Interface substitutions in an antibody Fv modelled against a bacterial XRE-family transcriptional regulator

The binder covers a surface formed by the last helix of a bacterial XRE-family transcriptional regulator, the loop that follows it and part of the N-terminal helix. Exposed aliphatic side chains lie here among polar and charged ones.

Target sequence: MKKQVEMCLGDQIRSERYRKNLSQLSLSQQCGLHRSYIGLIERGEKNITVINCMKVANALGISLSELIARVESSLISRDCLAEVS

Starting Fv: VH: QVQLVQSGGEVKKPGASVKVSCKASGYNISKHLMSWVRQAPGQGLEWMGWIYQLIFKRKYAQKVQGRVSMTIDTHTSTANMELRSLRSDDTAVYYCAKNFKKARTPGKKPKQDVWGQGTTVTVSS VL: DVVMTQSPLSLPVTLGQPASISCRSSQSLVNSNGNTQLSWFQQRPGQSPRRLIYKASNLASGVPDRFSGSGSGTDFTLKISRVEAEDVGVYYCMQHVDHTETFGGGTKVEIK

Folding the sequences together gives this model.
Amino acid sequence: MKKQVEMCLGDQIRSERYRKNLSQLSLSQQCGLHRSYIGLIERGEKNITVINCMKVANALGISLSELIARVESSLISRDCLAEVS
Amino acid sequence: QVQLVQSGGEVKKPGASVKVSCKASGYNISKHLMSWVRQAPGQGLEWMGWIYQLIFKRKYAQKVQGRVSMTIDTHTSTANMELRSLRSDDTAVYYCAKNFKKARTPGKKPKQDVWGQGTTVTVSS
Amino acid sequence: DVVMTQSPLSLPVTLGQPASISCRSSQSLVNSNGNTQLSWFQQRPGQSPRRLIYKASNLASGVPDRFSGSGSGTDFTLKISRVEAEDVGVYYCMQHVDHTETFGGGTKVEIK
């Protein structure tokens, strides 16, 4: 269950990073987080804090509210979900 | 095994209300989107709305907006759809449905949707 | 509102022959993630509906590969390569690009 949200968030972050033509390293430098942490987030392997999610969103040039709206939209459409055993 | 078992058929007069129940087993009802779809006799499928308790959202079809309420009772694992101010053109079989998730892995397919058996609601004078 | 138009309304077919069903939407069904939010459903007589196709062209679990979906933007097609007796029923397209679920009017497939 909690992987559903983390997976959708990771997918939305990765998609926007690609749209901005940023590497994981560049994104990590812009938001002040470690590159390995960005990798964990994008793979849905981290339950990110609100503060860190805001840092990532701002580095991507979007508000936290817009990032979360995209996550909820993806959950509703089921674009990014995987079955959890 | 995921199952959706709906409440029994009902006969109602115009102006009354009906509540159709959909009891879920084999999964956590609050963590998955539940759609409600109806089908008038001899007619096609018509979406009524959905409820997604995980994110506290509902969406209703414009045709029934203001007359319909969808809720989840997590204690009993039951979804409820209430339709108020019934009219004769609300006569239909009402279905609940749970969609399974898209698979992320190439070559894997999502599980099939699960549908309830349907609940006949008849609105007549 | 998204309007979904299916044709034909009735499709008599011969066993073993192909069948084709058309669905047109009043607007693009591609969402912000680039996914086409078009599904096809089958309802056999006396049964609840079941999903055959999701995202315009992907077979749902347990659906035989004689079913295929194609199309883009606003025009979509469901094909049955060789119709079998169990394929009798009504077929519906459904869009969910705007988080509503709009069904087409349905196409009744029956054996000649």
């Amino acid at each position: 269950m909690k992987k559903q949200v983390e997976m959708c968030l990771g997918d939305q972050i990765r998609s926007e990073r690609y749209r901005k033509n940023l590497s994981q390293l560049s994104l990590s430098q812009q938001c002040g987080l470690h590159r390995s942490y960005i990798g964990l987030i994008e793979r849905g392997e981290k339950n990110i804090t609100v503060i860190n999610c805001m840092k990532v969103a701002n580095a991507l040039g979007i508000s936290l509210s817009e990032l979360i709206a995209r996550v909820e939209s993806s959950l509703i459409s089921r674009d990014c979900l995987a079955e959890v055993s | 095994q995921v199952q959706l078992v709906q409440s029994g058929g009902e006969v109602k007069k115009p102006g009354a209300s009906v509540k159709v129940s959909c009891k879920a087993s084999g999964y956590n009802i609050s963590k998955h989107l539940m759609s409600w779809v109806r089908q008038a006799p001899g007619q096609g499928l018509e979406w009524m709305g959905w409820i997604y308790q995980l994110i506290f959202k509902r969406k209703y079809a414009q045709k029934v907006q203001g007359r319909v309420s969808m809720t989840i009772d997590t204690h009993t694992s039951t979804a409820n759809m209430e339709l108020r101010s019934l009219r004769s053109d609300d006569t239909a079989v009402y279905y609940c449905a749970k969609n399974f998730k898209k698979a992320r892995t190439p070559g894997k397919k999502p599980k099939q949707d699960v549908w309830g058996q349907g609940t006949t609601v008849t609105v007549s004078s | 509102d998204v309007v979904m138009t299916q044709s034909p309304l009735s499709l008599p077919v011969t066993l073993g022959q192909p069948a084709s069903i058309s669905c047109r939407s009043s607007q693009s069904l591609v969402n912000s993630n680039g996914n086409t939010q078009l599904s096809w459903f089958q309802q056999r007589p006396g049964q609840s509906p079941r999903r055959l196709i999701y995202k315009a062209s992907n077979l749902a679990s347990g659906v035989p590969d004689r079913f295929s979906g194609s199309g883009s933007g606003t025009d979509f097609t469901l094909k049955i390569s060789r119709v079998e007796a169990e394929d009798v029923g009504v077929y519906y397209c459904m869009q969910h690009v705007d988080h509503t679920e709009t069904f087409g009017g349905g196409t009744k497939v029956e054996i000649k």

All structures and effects described here come from comparing computed models, not from measurement. Binder residues are marked HC (heavy chain) or LC (light chain), and unmarked residues belong to the target. Numbering is sequential along each chain. Each round modifies, and is compared with, the reference, meaning the best design so far.

1. HC Tyr52Leu/Leu54Arg/Ile55Thr alters CDR-H2, where HC Tyr52 rests on Leu75 and Ile76, HC Leu54 on Met1, and HC Ile55 on Glu72 and Ile76. The variant is predicted to lose much of its affinity. No reliable binding arrangement emerges. Reduced hydrophobic cover of the helix is a plausible cause, although no single substitution can be blamed.

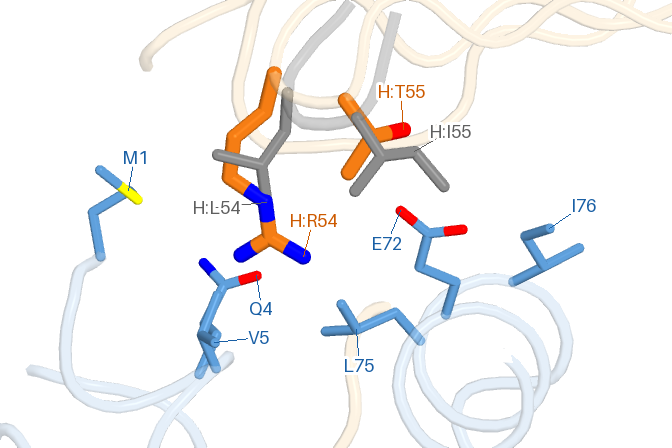
HC Leu54Arg/Ile55Thr overlaid on the earlier pose near Met1, Glu72 and Ile76, with old side chains gray, new ones orange and target residues blue. In every panel, a dashed line is a polar contact in that particular model; some don't hold up in repeat predictions, and the text doesn't count them.

2. HC Phe100Glu is combined with LC Asn31Leu/Asn33Gly. HC Phe100 grazes Arg78, both CDR-L1 asparagines hydrogen-bond to Asp79, and LC Asn33 also bonds to Gln12. The prediction is an affinity loss. The complex is too uncertain to interpret, but removing the amides around Asp79 may contribute.

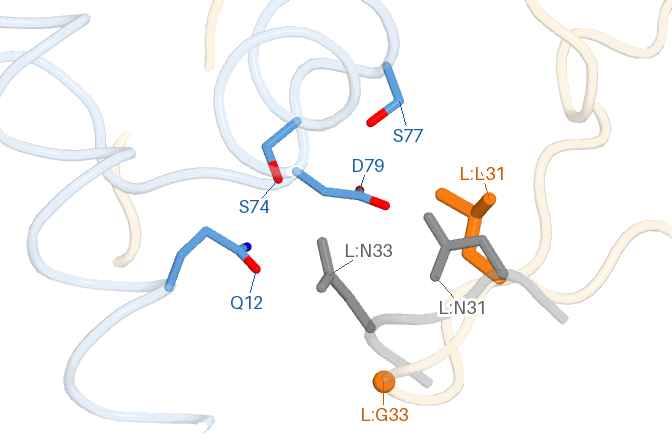
LC Asn31Leu/Asn33Gly with Gln12, Ser74, Ser77 and Asp79.

3. LC His96Asp replaces a CDR-L3 histidine in marginal contact with Ser77 and Arg78. The models point to a probable gain in affinity, and the variant becomes the reference. The aspartate forms a salt bridge with Arg78, which likely explains the gain. HC Phe100 also settles against Arg78, and LC Gln37 and LC Lys55 bond to the Ser77 backbone, the glutamine giving up its bond to Asp79.

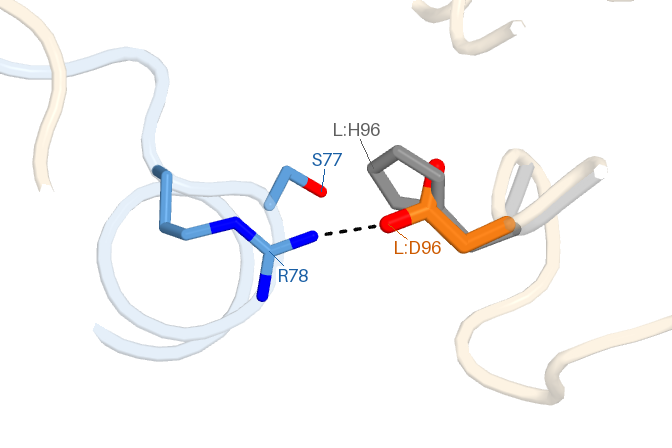
LC His96Asp with Ser77 and Arg78.

4. HC Tyr52Phe/Lys57Ile/Phe100Met changes residues that respectively cover Leu75 and Ile76, pair with Glu72 and lie against Arg78. After these substitutions, predicted affinity is far lower. The Fv cannot be placed reliably. Loss of the Glu72 salt bridge may matter, but cannot be separated from loss of a hydroxyl and an aromatic ring.

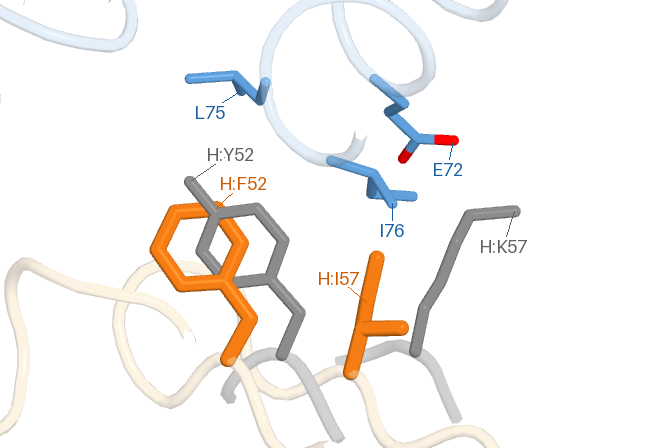
HC Tyr52Phe/Lys57Ile with Glu72, Leu75 and Ile76.

5. HC Arg104Lys exchanges a CDR-H3 arginine that forms a salt bridge with Asp11. The computed effect on binding is about neutral, and the reference stands. The lysine only brushes Leu81, suggesting that the Asp11 bridge is dispensable.

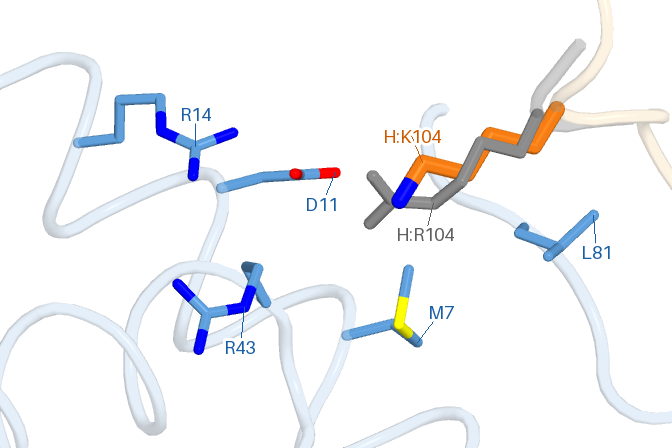
HC Arg104Lys with Met7, Asp11 and Leu81.

6. HC Leu33Ala shortens a CDR-H1 side chain that sits against Ile76. The variant is expected to lose affinity sharply. Modelling yields no dependable complex. A methyl group is probably too short to complete the nonpolar enclosure of Ile76.

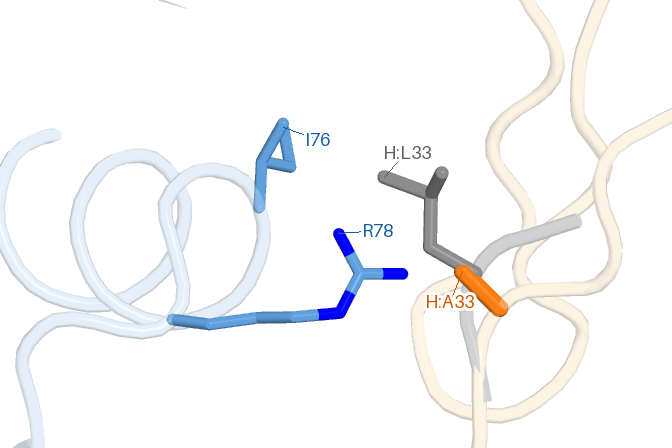
HC Leu33Ala with Ile76 and Arg78.

7. HC Leu54His replaces a CDR-H2 leucine that skims Val5. A loss of affinity is predicted. The histidine lies against Met1 and bonds to its backbone, but HC Ile55 leaves Glu72 and Ile76 for Leu75, and HC Phe100 leaves Arg78. The new peripheral contact seems to come at the expense of more useful central packing.

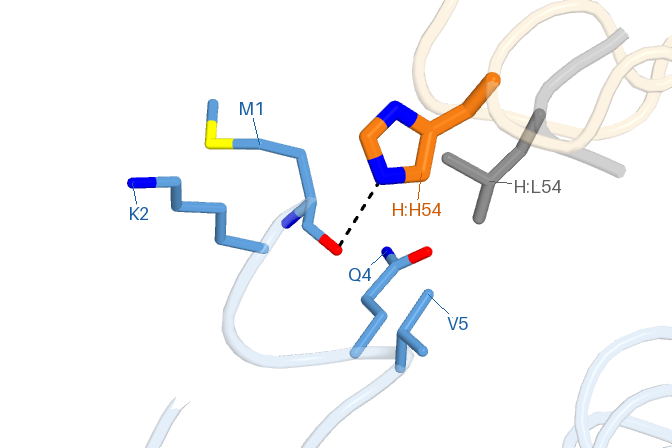
HC Leu54His with Met1, Lys2, Gln4 and Val5.

8. LC Asn31Lys places a positive charge where a CDR-L1 amide hydrogen-bonds to Asp79. The models indicate a probable loss in affinity. The lysine forms a salt bridge with Asp79 and bonds to Ser77, yet LC Asn33 loses its bonds to Gln12 and Ser74, and HC Phe100 comes off Arg78. Despite its complementary charge, the longer side chain appears to disturb a compact polar network.

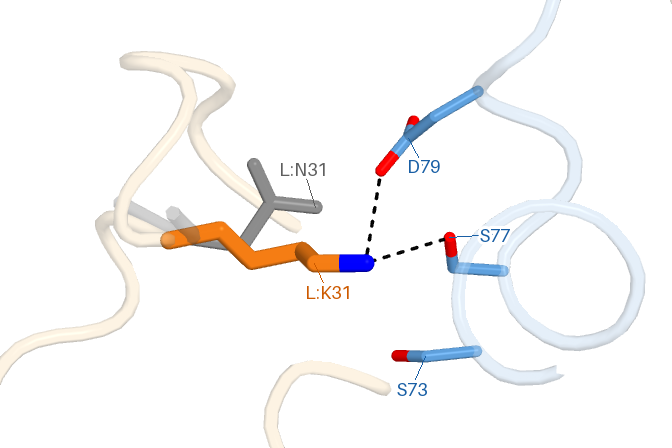
LC Asn31Lys with Ser73, Ser77 and Asp79.

9. HC Lys102Ser replaces a CDR-H3 lysine that leans on Asp79 and bonds to its backbone. After this substitution, modelled affinity is higher, and the serine joins LC Asp96 in the reference. It contacts Leu75 and Arg78, bonds to the Leu75 backbone, and uses its own main chain to bond to Gln4 and the Cys80 backbone. A small residue probably lets the loop approach closely enough for main-chain pairing.

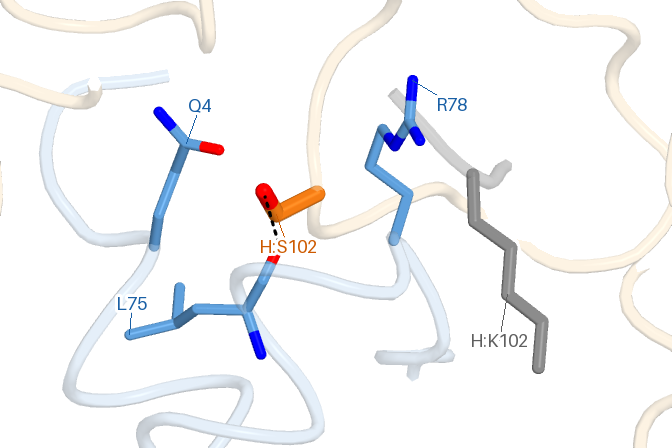
HC Lys102Ser with Gln4, Leu75 and Arg78, the old binder overlaid on the new pose.

10. HC Asn99Leu exchanges a CDR-H3 amide, which lies against Arg78 and hydrogen-bonds to it, for a hydrocarbon of similar size. The predicted effect on binding is strongly negative. The leucine bonds to Arg78 only through its backbone, the Fv shifts, and LC Asn33 loses its bonds to Gln12 and Ser74. The polar side chain may help to hold both chains in register on the target.

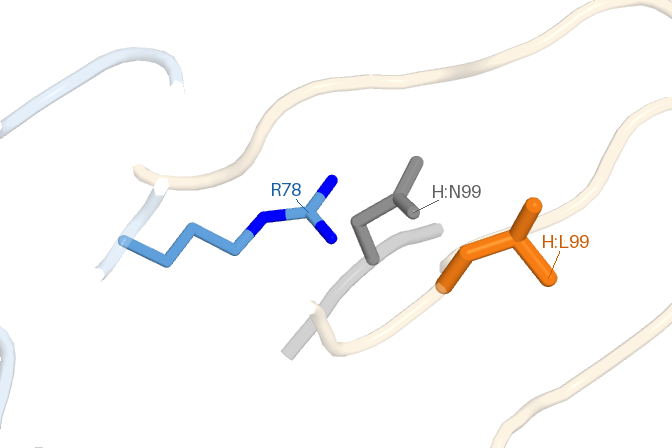
HC Asn99Leu with Arg78.

11. LC Asn33Glu changes the CDR-L1 residue that bonds to Gln12, Ser74 and Asp79. The variant is predicted to lose a great deal of affinity. The glutamate keeps the Gln12 bond but brings its negative charge close to Asp79. Replacing a hydrogen-bond donor with a repelling carboxylate is the likely cause.

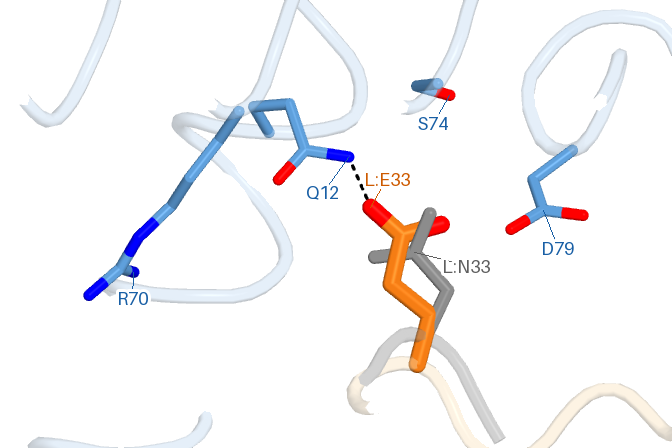
LC Asn33Glu with Gln12, Arg70, Ser74 and Asp79.

12. HC Phe100Tyr/Lys101Gln/Arg104Lys alters CDR-H3. HC Phe100 rests on Arg78, HC Lys101 grazes Gln4 and Arg78, and HC Arg104 now contacts Leu81 and pairs its backbone with those of Cys80 and Ala82. The prediction is an affinity gain, and all three substitutions are carried forward. The tyrosine and glutamine keep their predecessors' contacts, the lysine just reaches Leu81, and HC Ser102 gains packing against Leu81. These contacts do not clearly explain the gain, and no substitution can be credited alone.

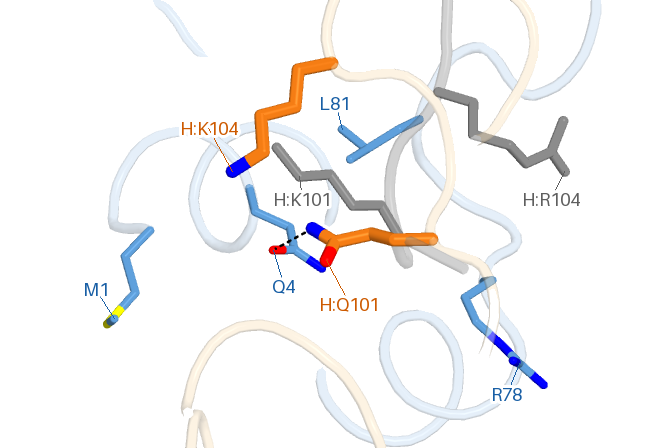
HC Lys101Gln/Arg104Lys with Gln4, Arg78 and Leu81, the old binder overlaid on the new pose.

13. LC Gln37Arg replaces a CDR-L1 glutamine at the fringe of Ser77 and Asp79. The models suggest weaker binding. The arginine forms a salt bridge with Asp79 and bonds to the Ser77 backbone, while LC Lys55 loses its own bond there. It also approaches Arg78, and that repulsion may outweigh the new pairing.

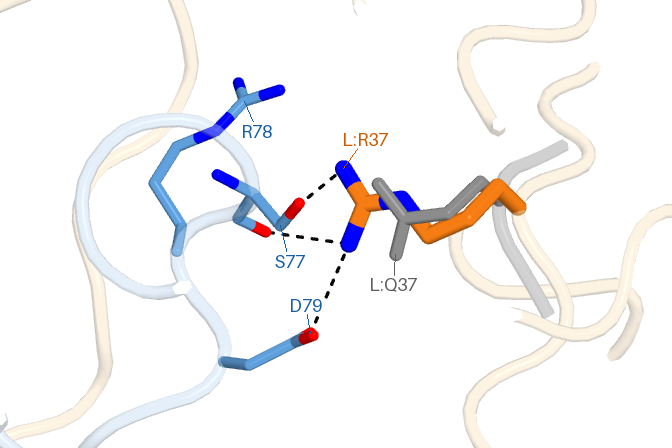
LC Gln37Arg with Ser77, Arg78 and Asp79.

14. LC Lys55Tyr replaces the CDR-L2 lysine that forms a salt bridge with Asp79 and bonds to the Ser77 backbone. After this substitution, computed affinity is lower. The tyrosine bonds to Asp79 and the Arg78 backbone, while HC Asn99 loses its bond to Arg78. A neutral hydroxyl on a bulky ring seems a poor replacement for the charged amine.

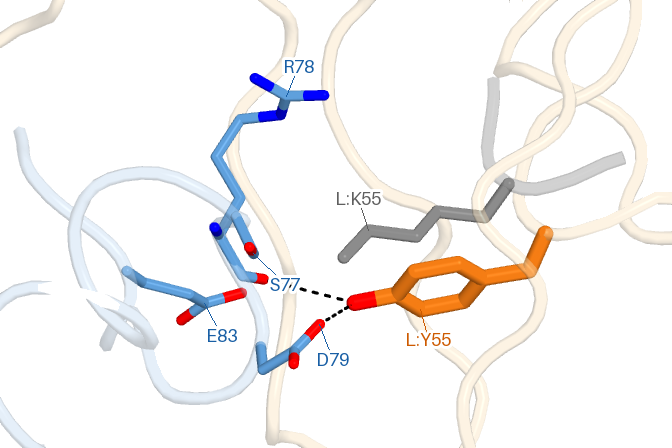
LC Lys55Tyr with Ser77, Arg78, Asp79 and Glu83.

15. HC Asn28Ile/Leu33His/Leu54Ile spans CDR-H1 and CDR-H2. HC Asn28 has no persistent target contact, HC Leu33 meets Ile76, and HC Leu54 now rests on Gln4 and Val5. The modelled effect on binding is negative. HC Ile28 also finds no partner, while HC His33 and HC Ile54 retain only glancing contacts. Looser packing at Ile76 would agree with round 6, although it is not isolated here.

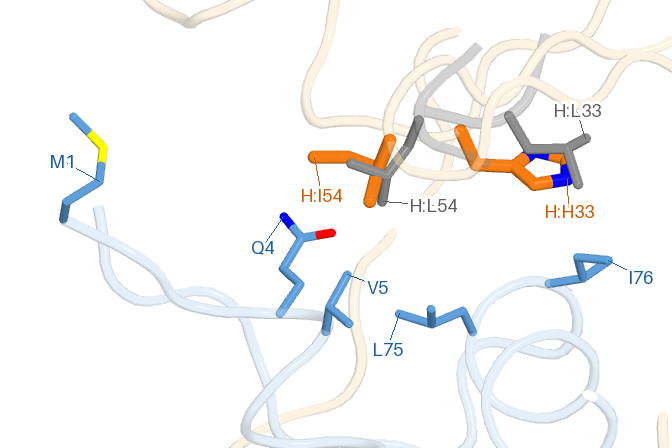
HC Leu33His/Leu54Ile with Gln4, Val5 and Ile76.

16. HC Lys31Leu changes a CDR-H1 lysine in light contact with Gln4. The variant is expected to keep roughly the affinity of the reference and is not carried forward. The leucine merely grazes Met1, so neither side chain seems to contribute much.

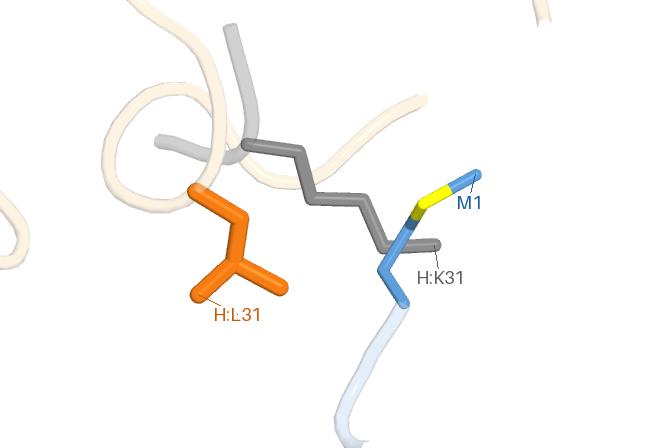
HC Lys31Leu with Met1.

The best design is that of round 12, carrying HC Phe100Tyr/Lys101Gln/Lys102Ser/Arg104Lys and LC His96Asp. It is predicted to bind far better than the starting Fv, with moderate confidence in the modelled interface.

Final Fv: VH: QVQLVQSGGEVKKPGASVKVSCKASGYNISKHLMSWVRQAPGQGLEWMGWIYQLIFKRKYAQKVQGRVSMTIDTHTSTANMELRSLRSDDTAVYYCAKNYQSAKTPGKKPKQDVWGQGTTVTVSS VL: DVVMTQSPLSLPVTLGQPASISCRSSQSLVNSNGNTQLSWFQQRPGQSPRRLIYKASNLASGVPDRFSGSGSGTDFTLKISRVEAEDVGVYYCMQDVDHTETFGGGTKVEIK

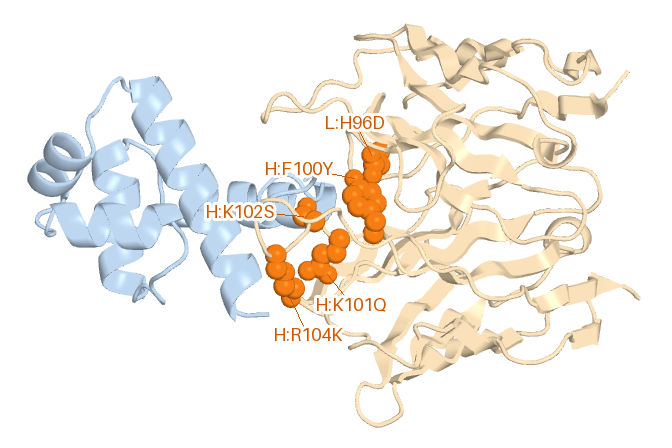
The final complex, with the target pale blue, the binder pale orange and side chains that differ from the start as orange spheres.

The predictions favor a binder organized around Ile76, Arg78 and Asp79. Ile76 suits a hydrophobic surround, supplied by HC Leu33, HC Trp50, HC Tyr52 and HC Ile55, with HC Lys57 pairing with Glu72 alongside. Arg78 suits an acid at LC 96 and a polar amide at HC 99, while the best design keeps an aromatic ring at HC 100. Asp79 suits short, neutral donors at LC 31 and LC 33, joined by LC Asn35 and the charge of LC Lys55. A small residue at HC 102 appears to bring CDR-H3 against the target backbone, whereas HC 31 and HC 104 tolerate the substitutions tried.

The models disfavor thinning the packing around Ile76, making HC 99 nonpolar, placing an acid beside Asp79, and trading central contacts for peripheral ones. They also disfavor long cations at LC 31 and LC 37, where a new salt bridge to Asp79 comes with lost neighboring bonds or a close approach to Arg78.